The target is the general stress protein FMN-binding split barrel domain-containing protein from Sinirhodobacter populi.

Target sequence: MTTGGADLSAPFHVIRRQEDHPMNETDETLNRTLWGLVTSERTVMLSLNAADALPRPMTALIEPGTDEKVNPVAWFYAGQNDPLVTELRQSGAANAPAFFTFTSRDHHLFATVRGAIAVSDDAAIRKRFSTPEAMSWFPDPQEPPVLLRFDPADAEIWNADFSFVDGVKLLLGAKAEDTLAAKVAKIAY

Starting nanobody, numbered sequentially along the chain: QVQLVESGGGLVQAGDSLTLSCAASGRTISSYVMGWFRQHPGKEREFVASILPGGSGTYYADSVKGRFTISRDDVKNMVYLQMNSLKPEDTAVYYCAAARFVKDYSNPEDYDYWGQGTQVTVSS

Predicted complex (target, then binder):
Amino acid sequence: MTTGGADLSAPFHVIRRQEDHPMNETDETLNRTLWGLVTSERTVMLSLNAADALPRPMTALIEPGTDEKVNPVAWFYAGQNDPLVTELRQSGAANAPAFFTFTSRDHHLFATVRGAIAVSDDAAIRKRFSTPEAMSWFPDPQEPPVLLRFDPADAEIWNADFSFVDGVKLLLGAKAEDTLAAKVAKIAY
Amino acid sequence: QVQLVESGGGLVQAGDSLTLSCAASGRTISSYVMGWFRQHPGKEREFVASILPGGSGTYYADSVKGRFTISRDDVKNMVYLQMNSLKPEDTAVYYCAAARFVKDYSNPEDYDYWGQGTQVTVSS
Repeated sequence: MTTGGADLSAPFHVIRRQEDHPMNETDETLNRTLWGLVTSERTVMLSLNAADALPRPMTALIEPGTDEKVNPVAWFYAGQNDPLVTELRQSGAANAPAFFTFTSRDHHLFATVRGAIAVSDDAAIRKRFSTPEAMSWFPDPQEPPVLLRFDPADAEIWNADFSFVDGVKLLLGAKAEDTLAAKVAKIAY
Repeated sequence: QVQLVESGGGLVQAGDSLTLSCAASGRTISSYVMGWFRQHPGKEREFVASILPGGSGTYYADSVKGRFTISRDDVKNMVYLQMNSLKPEDTAVYYCAAARFVKDYSNPEDYDYWGQGTQVTVSS
């Protein structure tokens, strides 16, 4: 592999030579904040890594307590003809690489979450998330939505500590680098 | 890093049942595709069974369908292979495997983590 022979030849893994390692308390806090905000605000932009289709807005369906879990799971409903579903089914793969991005409504938190996505037939989850609100996107009973399970692998989270008003002042004449130095967390799930 | 340790192998007679266990450590396996493979002497590893996160998708090699059942317990971080109606041709070293991304569930190259294996010997 590399020096010491450890590796392992994957270029990505060589970068982690150090011990960065257990998530620090700041990263844990930002990760919990991310999942709490996804739970309450719900809208993300979801895509397969390899698809020709552009990312699409999707409502994230999150079980209570997910923001406290080591391995969060996000669920989505999509239409039978959604290009994401079509590609998953045509590939025959057990799952596929995917990602979603998230921007909080107050513009203080941004994230990209990468993971694996698969069509799911989990009846308990489908029952749990078959509320009138979720089903309002799929009014045709002849075309029930497809349930998707997203299992995160990693995330990058940006947290900006200023108000929108302060951000506008900075863009109009203040030094941005001192105020826009947002915390960045890198999470491995 | 995920570490996998199989157990439950042994010597049994044709027609018997046996349950293999795979204990995972290092990370929880709830987001992983888990699989069982086996290797006959002098042969390449061959697919036996796999199970998706959440347990909803299970897949089996034709030679074991109806006789073997894969299951998972994500709370205990365990994967199981229930083997019924065992035949001498089931004699092999059985391996537990894991990956987050699996394009072809039957391809050993799609799995990232492997256990050391447990021997199953079925006498006629």

Every structure and outcome here, and so every statement about binding, is a computed prediction rather than a measurement.

## G57M

The replacement G57M in the nanobody's CDR2 is disfavored by the calculation. G57 has no consistent contact with the target, yet with methionine the nanobody can no longer be placed reliably. No lost contact explains this, though the loop may need glycine's flexibility.

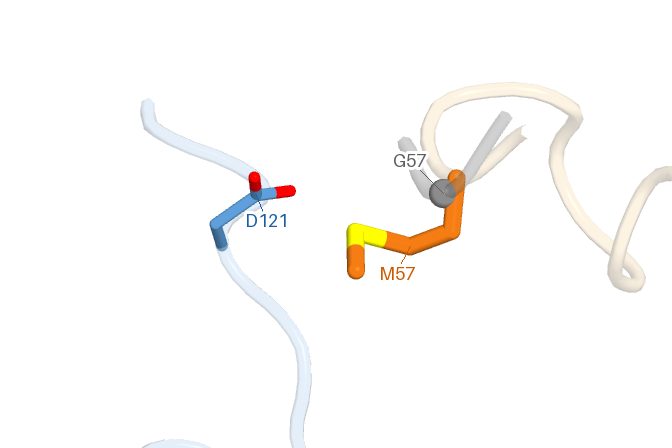
G57M near target D121, with the old side chain gray, the new one orange and target residues blue. Dashes in these pictures mark polar contacts in a single prediction; some don't hold up in repeat predictions, and the text doesn't count them.

## R27P

In CDR1, R27P is disfavored. R27 hydrogen-bonds to the backbone of target Y189, whereas the proline variant has no dependable binding mode. Proline cannot donate a hydrogen bond and also restricts the loop, and either could matter.

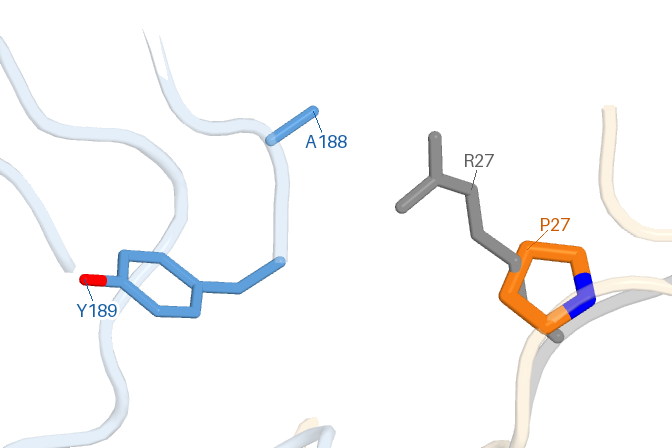
R27P with target A188 and Y189.

## G54Y

The calculation strongly disfavors G54Y in CDR2. G54 only grazes target R149, and with tyrosine the model cannot settle on an arrangement. A large ring may not fit where the loop passes this close to the target.

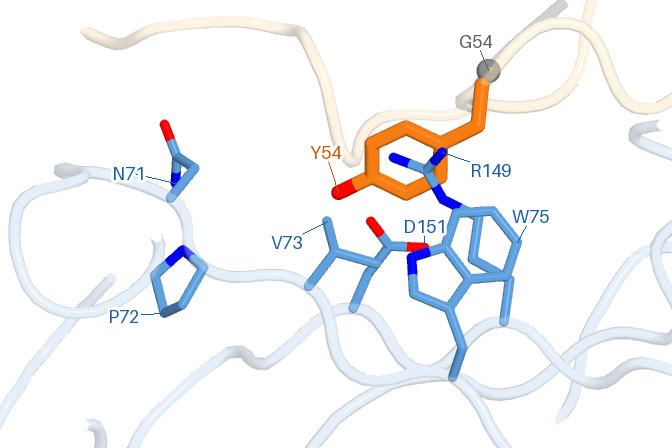
G54Y laid onto the earlier design's pose, with target N71, P72, V73, W75, R149 and D151.

## V102G

V102G, in CDR3, is strongly disfavored. The backbone of V102 hydrogen-bonds to target N95, and the variant's placement is uncertain. Glycine could make the same bond, so valine's contribution may be to hold the backbone in a suitable extended shape.

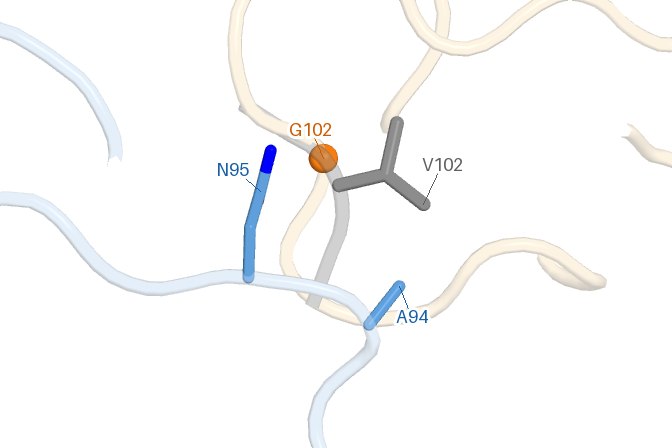
V102G laid onto the earlier design's pose, with target A94 and N95.

## S31A

The CDR1 replacement S31A is favored by the calculation and becomes the current lead. Alanine rests against target D151 as serine did, and the nanobody's V102 gains a contact with target A94. The serine hydroxyl appears dispensable, suggesting that this spot accepts a nonpolar group despite the neighboring acid.

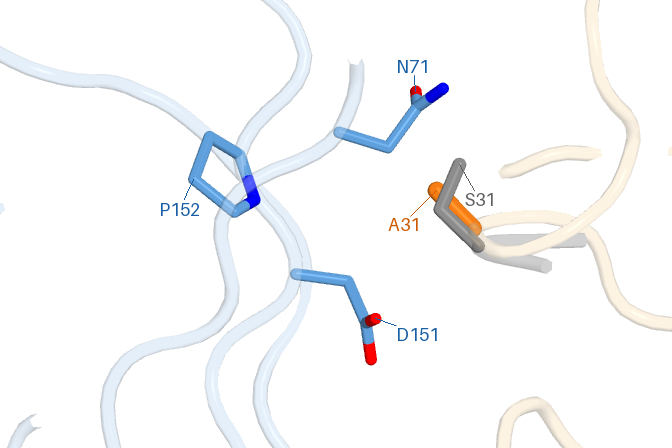
S31A with target N71, D151 and P152.

## L52I and F101L

Together, L52I in CDR2 and F101L in CDR3 are strongly disfavored. In the current lead, L52 touches target A94, and F101 lies against target P97, G115 and A116. The variant has no reliable placement. Both side chains stay hydrophobic, so shape may matter, but the effect cannot be assigned to either replacement.

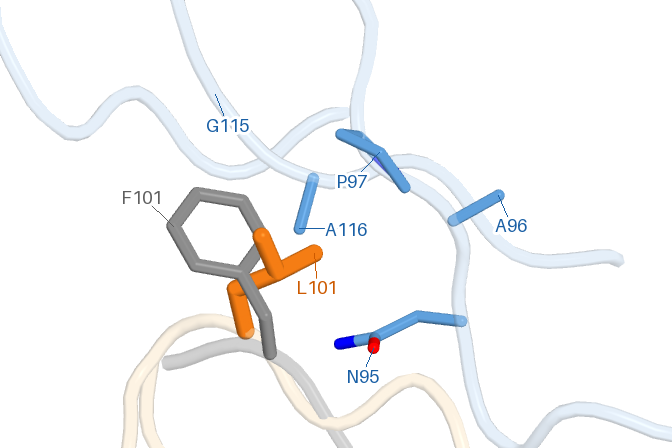
F101L with target N95, A96, P97, G115 and A116.

## S30R

S30R in CDR1 is heavily disfavored. S30 sits at the edge of contact with target N71, R149 and D151, and arginine leaves the complex poorly defined. Although it could in principle pair with D151, its bulk may be hard to fit here, and its charge would be near R149.

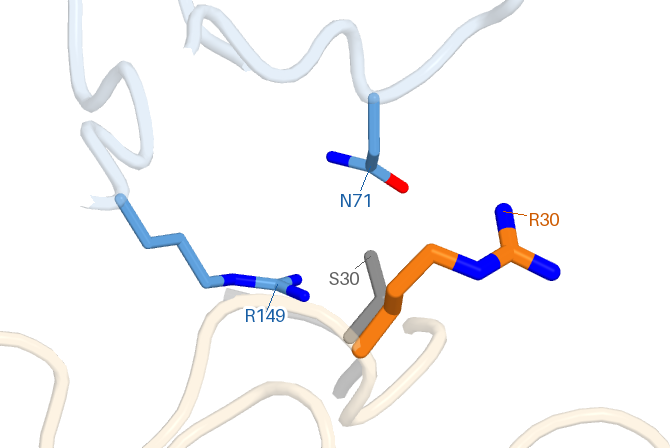
S30R with target N71 and R149.

## A31F and D104N

The calculation favors A31F in CDR1 combined with D104N in CDR3, and this variant becomes the current lead. Where A31 met only target D151, F31 spreads across target P72, V73, D151, P152 and Y189, a largely nonpolar patch suited to an aromatic ring. Position 104 has no persistent contact before or after losing its charge, and the nanobody's T28 gives up its hydrogen bond to target N71. The ring is the more visible explanation, but neither replacement is tested alone.

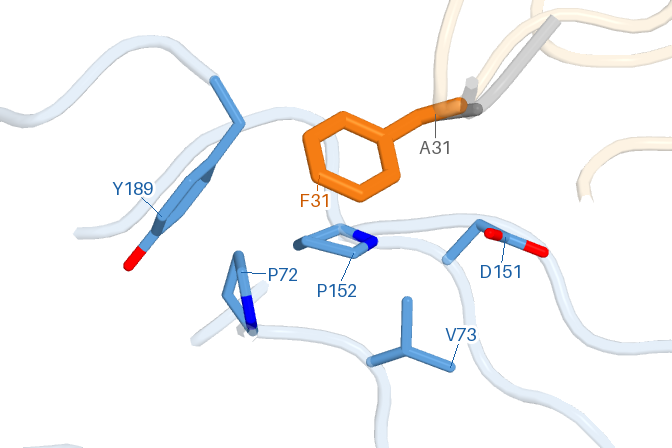
A31F with target P72, V73, D151, P152 and Y189.

## P53G

Back in CDR2, P53G is strongly disfavored. P53 leans on target D151, and the glycine variant yields no trustworthy complex. Removing the ring takes away contact surface and frees the backbone, so proline probably provides fit, rigidity or both.

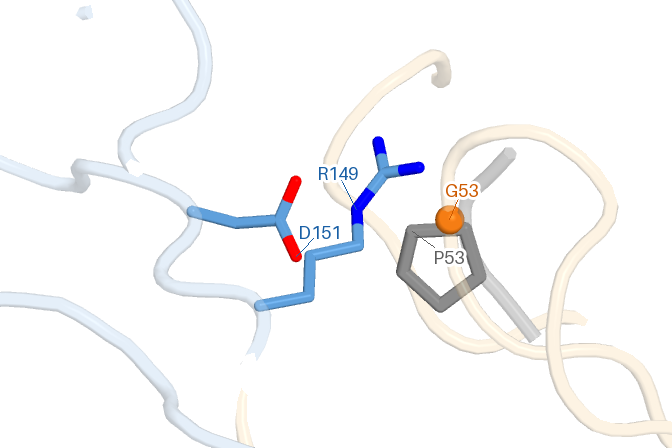
P53G with target R149 and D151.

## F101S

F101S in CDR3 is disfavored by a wide margin. The F101 ring covers target P97, G115 and A116, while with serine the nanobody's position is unresolved. A small polar side chain is likely a poor substitute on this nonpolar surface.

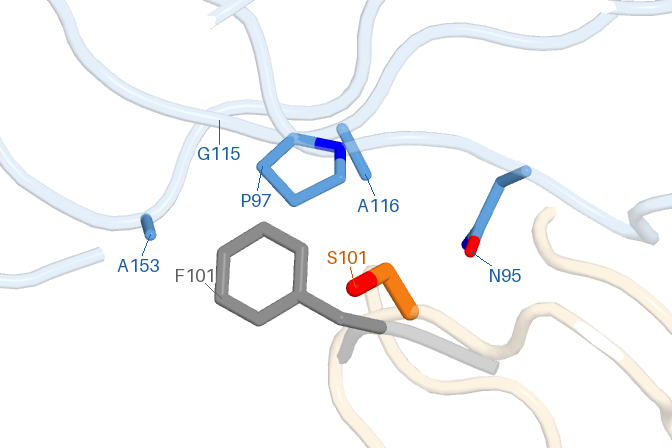
F101S laid onto the earlier design's pose, with target N95, P97, G115, A116 and A153.

## P53L and K103R

The pairing of P53L in CDR2 with K103R in CDR3 is strongly disfavored. The current lead has P53 against target D151 and a backbone-to-backbone hydrogen bond between K103 and target A94, but the variant cannot be docked with confidence. Arginine keeps the charge and could keep that bond. Given P53G, the loss of proline is the likelier cause, though the two effects are not separated.

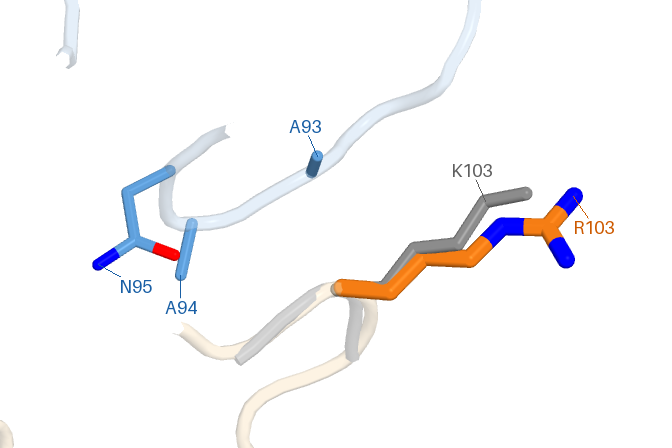
K103R laid onto the earlier design's pose, with target A93, A94 and N95.

## Y59F

Y59F in CDR2 is favored and is carried forward as the current lead. Y59 has no lasting target contact, and F59 only brushes target A93. The clearer changes lie elsewhere in the nanobody: N104 now touches target G92, Y105 forms a backbone-to-backbone hydrogen bond with that glycine, and R27 recovers its bond to the backbone of target Y189. Removing the hydroxyl may let the nanobody seat differently, since the ring's own contact explains little.

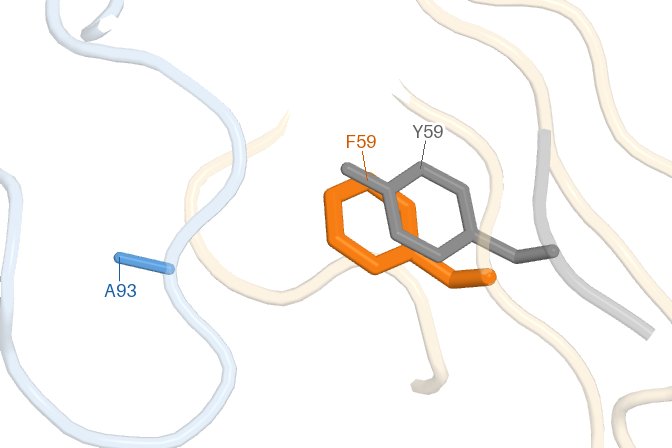
Y59F with target A93.

## N104G

The calculation weighs heavily against N104G in CDR3. N104 lies against target G92, and without its side chain no convincing binding mode emerges. Glycine may both forfeit that contact and loosen the stretch whose backbone bonds to the target.

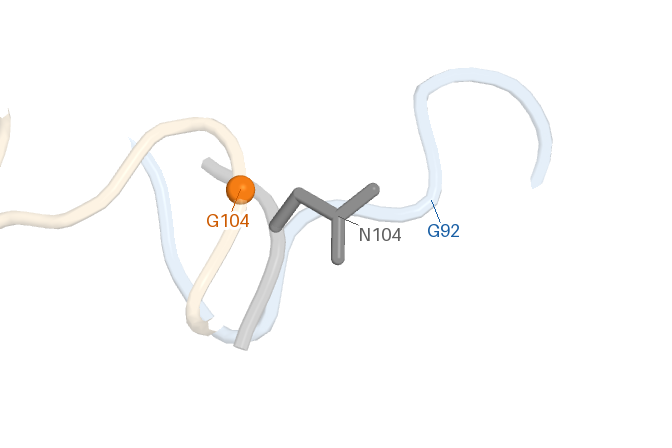
N104G with target G92.

## P53K and V102N

Combining P53K in CDR2 with V102N in CDR3 is strongly disfavored. P53 contacts target D151, while V102 touches target A94 and hydrogen-bonds through its backbone to target N95, including to that residue's backbone. The variant's placement is unreliable, so there is no evidence that lysine pairs with D151. Both positions also fare badly as glycine, and either replacement could be responsible.

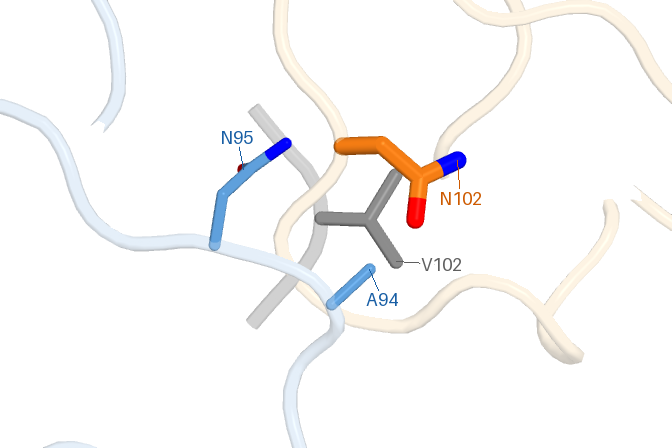
V102N with target A94 and N95.

## S30Y

In CDR1, S30Y is strongly disfavored by the calculation. S30 only skims target R149 and D151, whereas Y30 presses against target N71 and V73, and the neighboring F31 also reaches N71. However, the nanobody's K103 loses its backbone bond with target A94, and N104 loses contact with target G92. Extra bulk in CDR1 may shift the nanobody at the expense of CDR3, a reading that would also fit S30R.

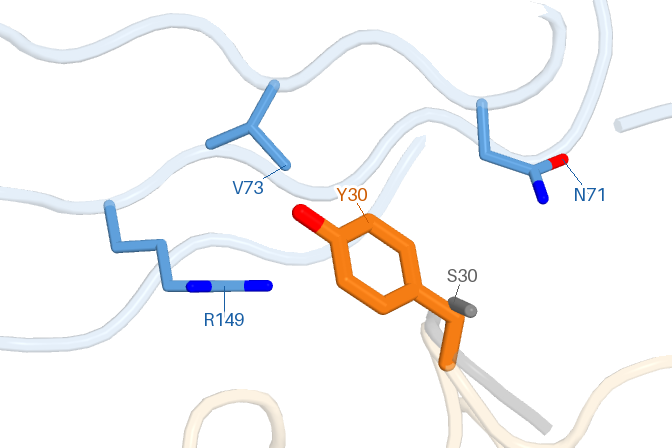
S30Y with target N71, V73 and R149.

## F31I and L52S

The variant with F31I in CDR1 and L52S in CDR2 is strongly disfavored. F31 spans target P72, V73, D151, P152 and Y189, and L52 meets target A94. With both replaced, the model finds no credible arrangement. Each replacement reduces nonpolar surface, but their shares in the outcome are unknown.

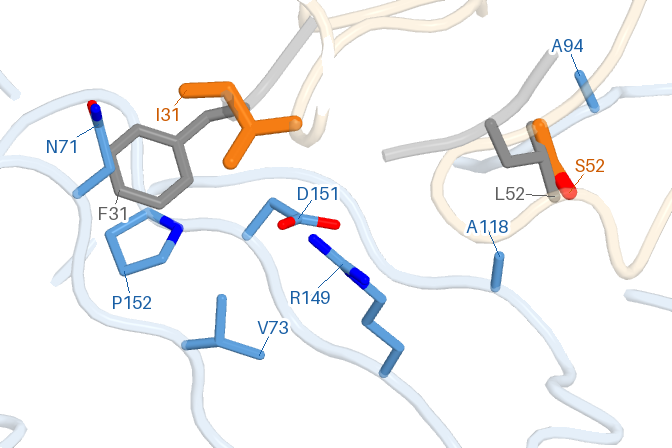
F31I and L52S with target N71, V73, A94, A118, R149, D151 and P152.

## The final design and what the target wants

The best design overall is the Y59F variant, which carries S31F, Y59F and D104N relative to the start. The calculation strongly favors it over the starting nanobody, although its predicted interface is only moderately confident.

Final sequence: QVQLVESGGGLVQAGDSLTLSCAASGRTISFYVMGWFRQHPGKEREFVASILPGGSGTFYADSVKGRFTISRDDVKNMVYLQMNSLKPEDTAVYYCAAARFVKNYSNPEDYDYWGQGTQVTVSS

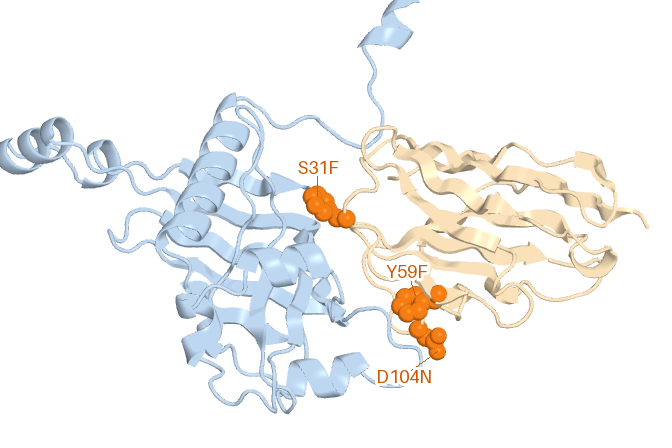
The final complex, with the target pale blue, the nanobody pale orange and the side chains that differ from the start as orange spheres.

The predictions favor a CDR3 that runs along the target from G92 to P97, held largely by backbone hydrogen bonds: R100 and V102 to target N95, K103 to target A94, and Y105 to target G92. R100 also bonds to the backbones of target P152 and Y189 and touches target A153, though it is never varied. The preferred side chains are an aromatic ring at 101, finally lying on target N95, A96 and P97, valine at 102 against target A94, and asparagine rather than glycine at 104.

In CDR1, the predictions favor a small residue at 30 and a nonpolar one at 31, where phenylalanine, introduced alongside D104N, covers the patch around target P72, V73, P152 and Y189. Arginine suits position 27, bonding to the backbone of target Y189 and forming a salt bridge with target D20, which the nanobody's Q1 also hydrogen-bonds. In CDR2, they favor proline at 53 against target D151, glycine at 54 and 57, and phenylalanine over tyrosine at 59. Leucine at 52 is the cautious choice beside target A94, since it is only replaced in pairs.

The changes to avoid, on these predictions, are added bulk at 30, 54 or 57, proline at 27, a small polar residue at 101, and glycine at 53, 102 or 104. New contacts elsewhere appear to be a poor trade if they loosen the modelled hold of CDR3.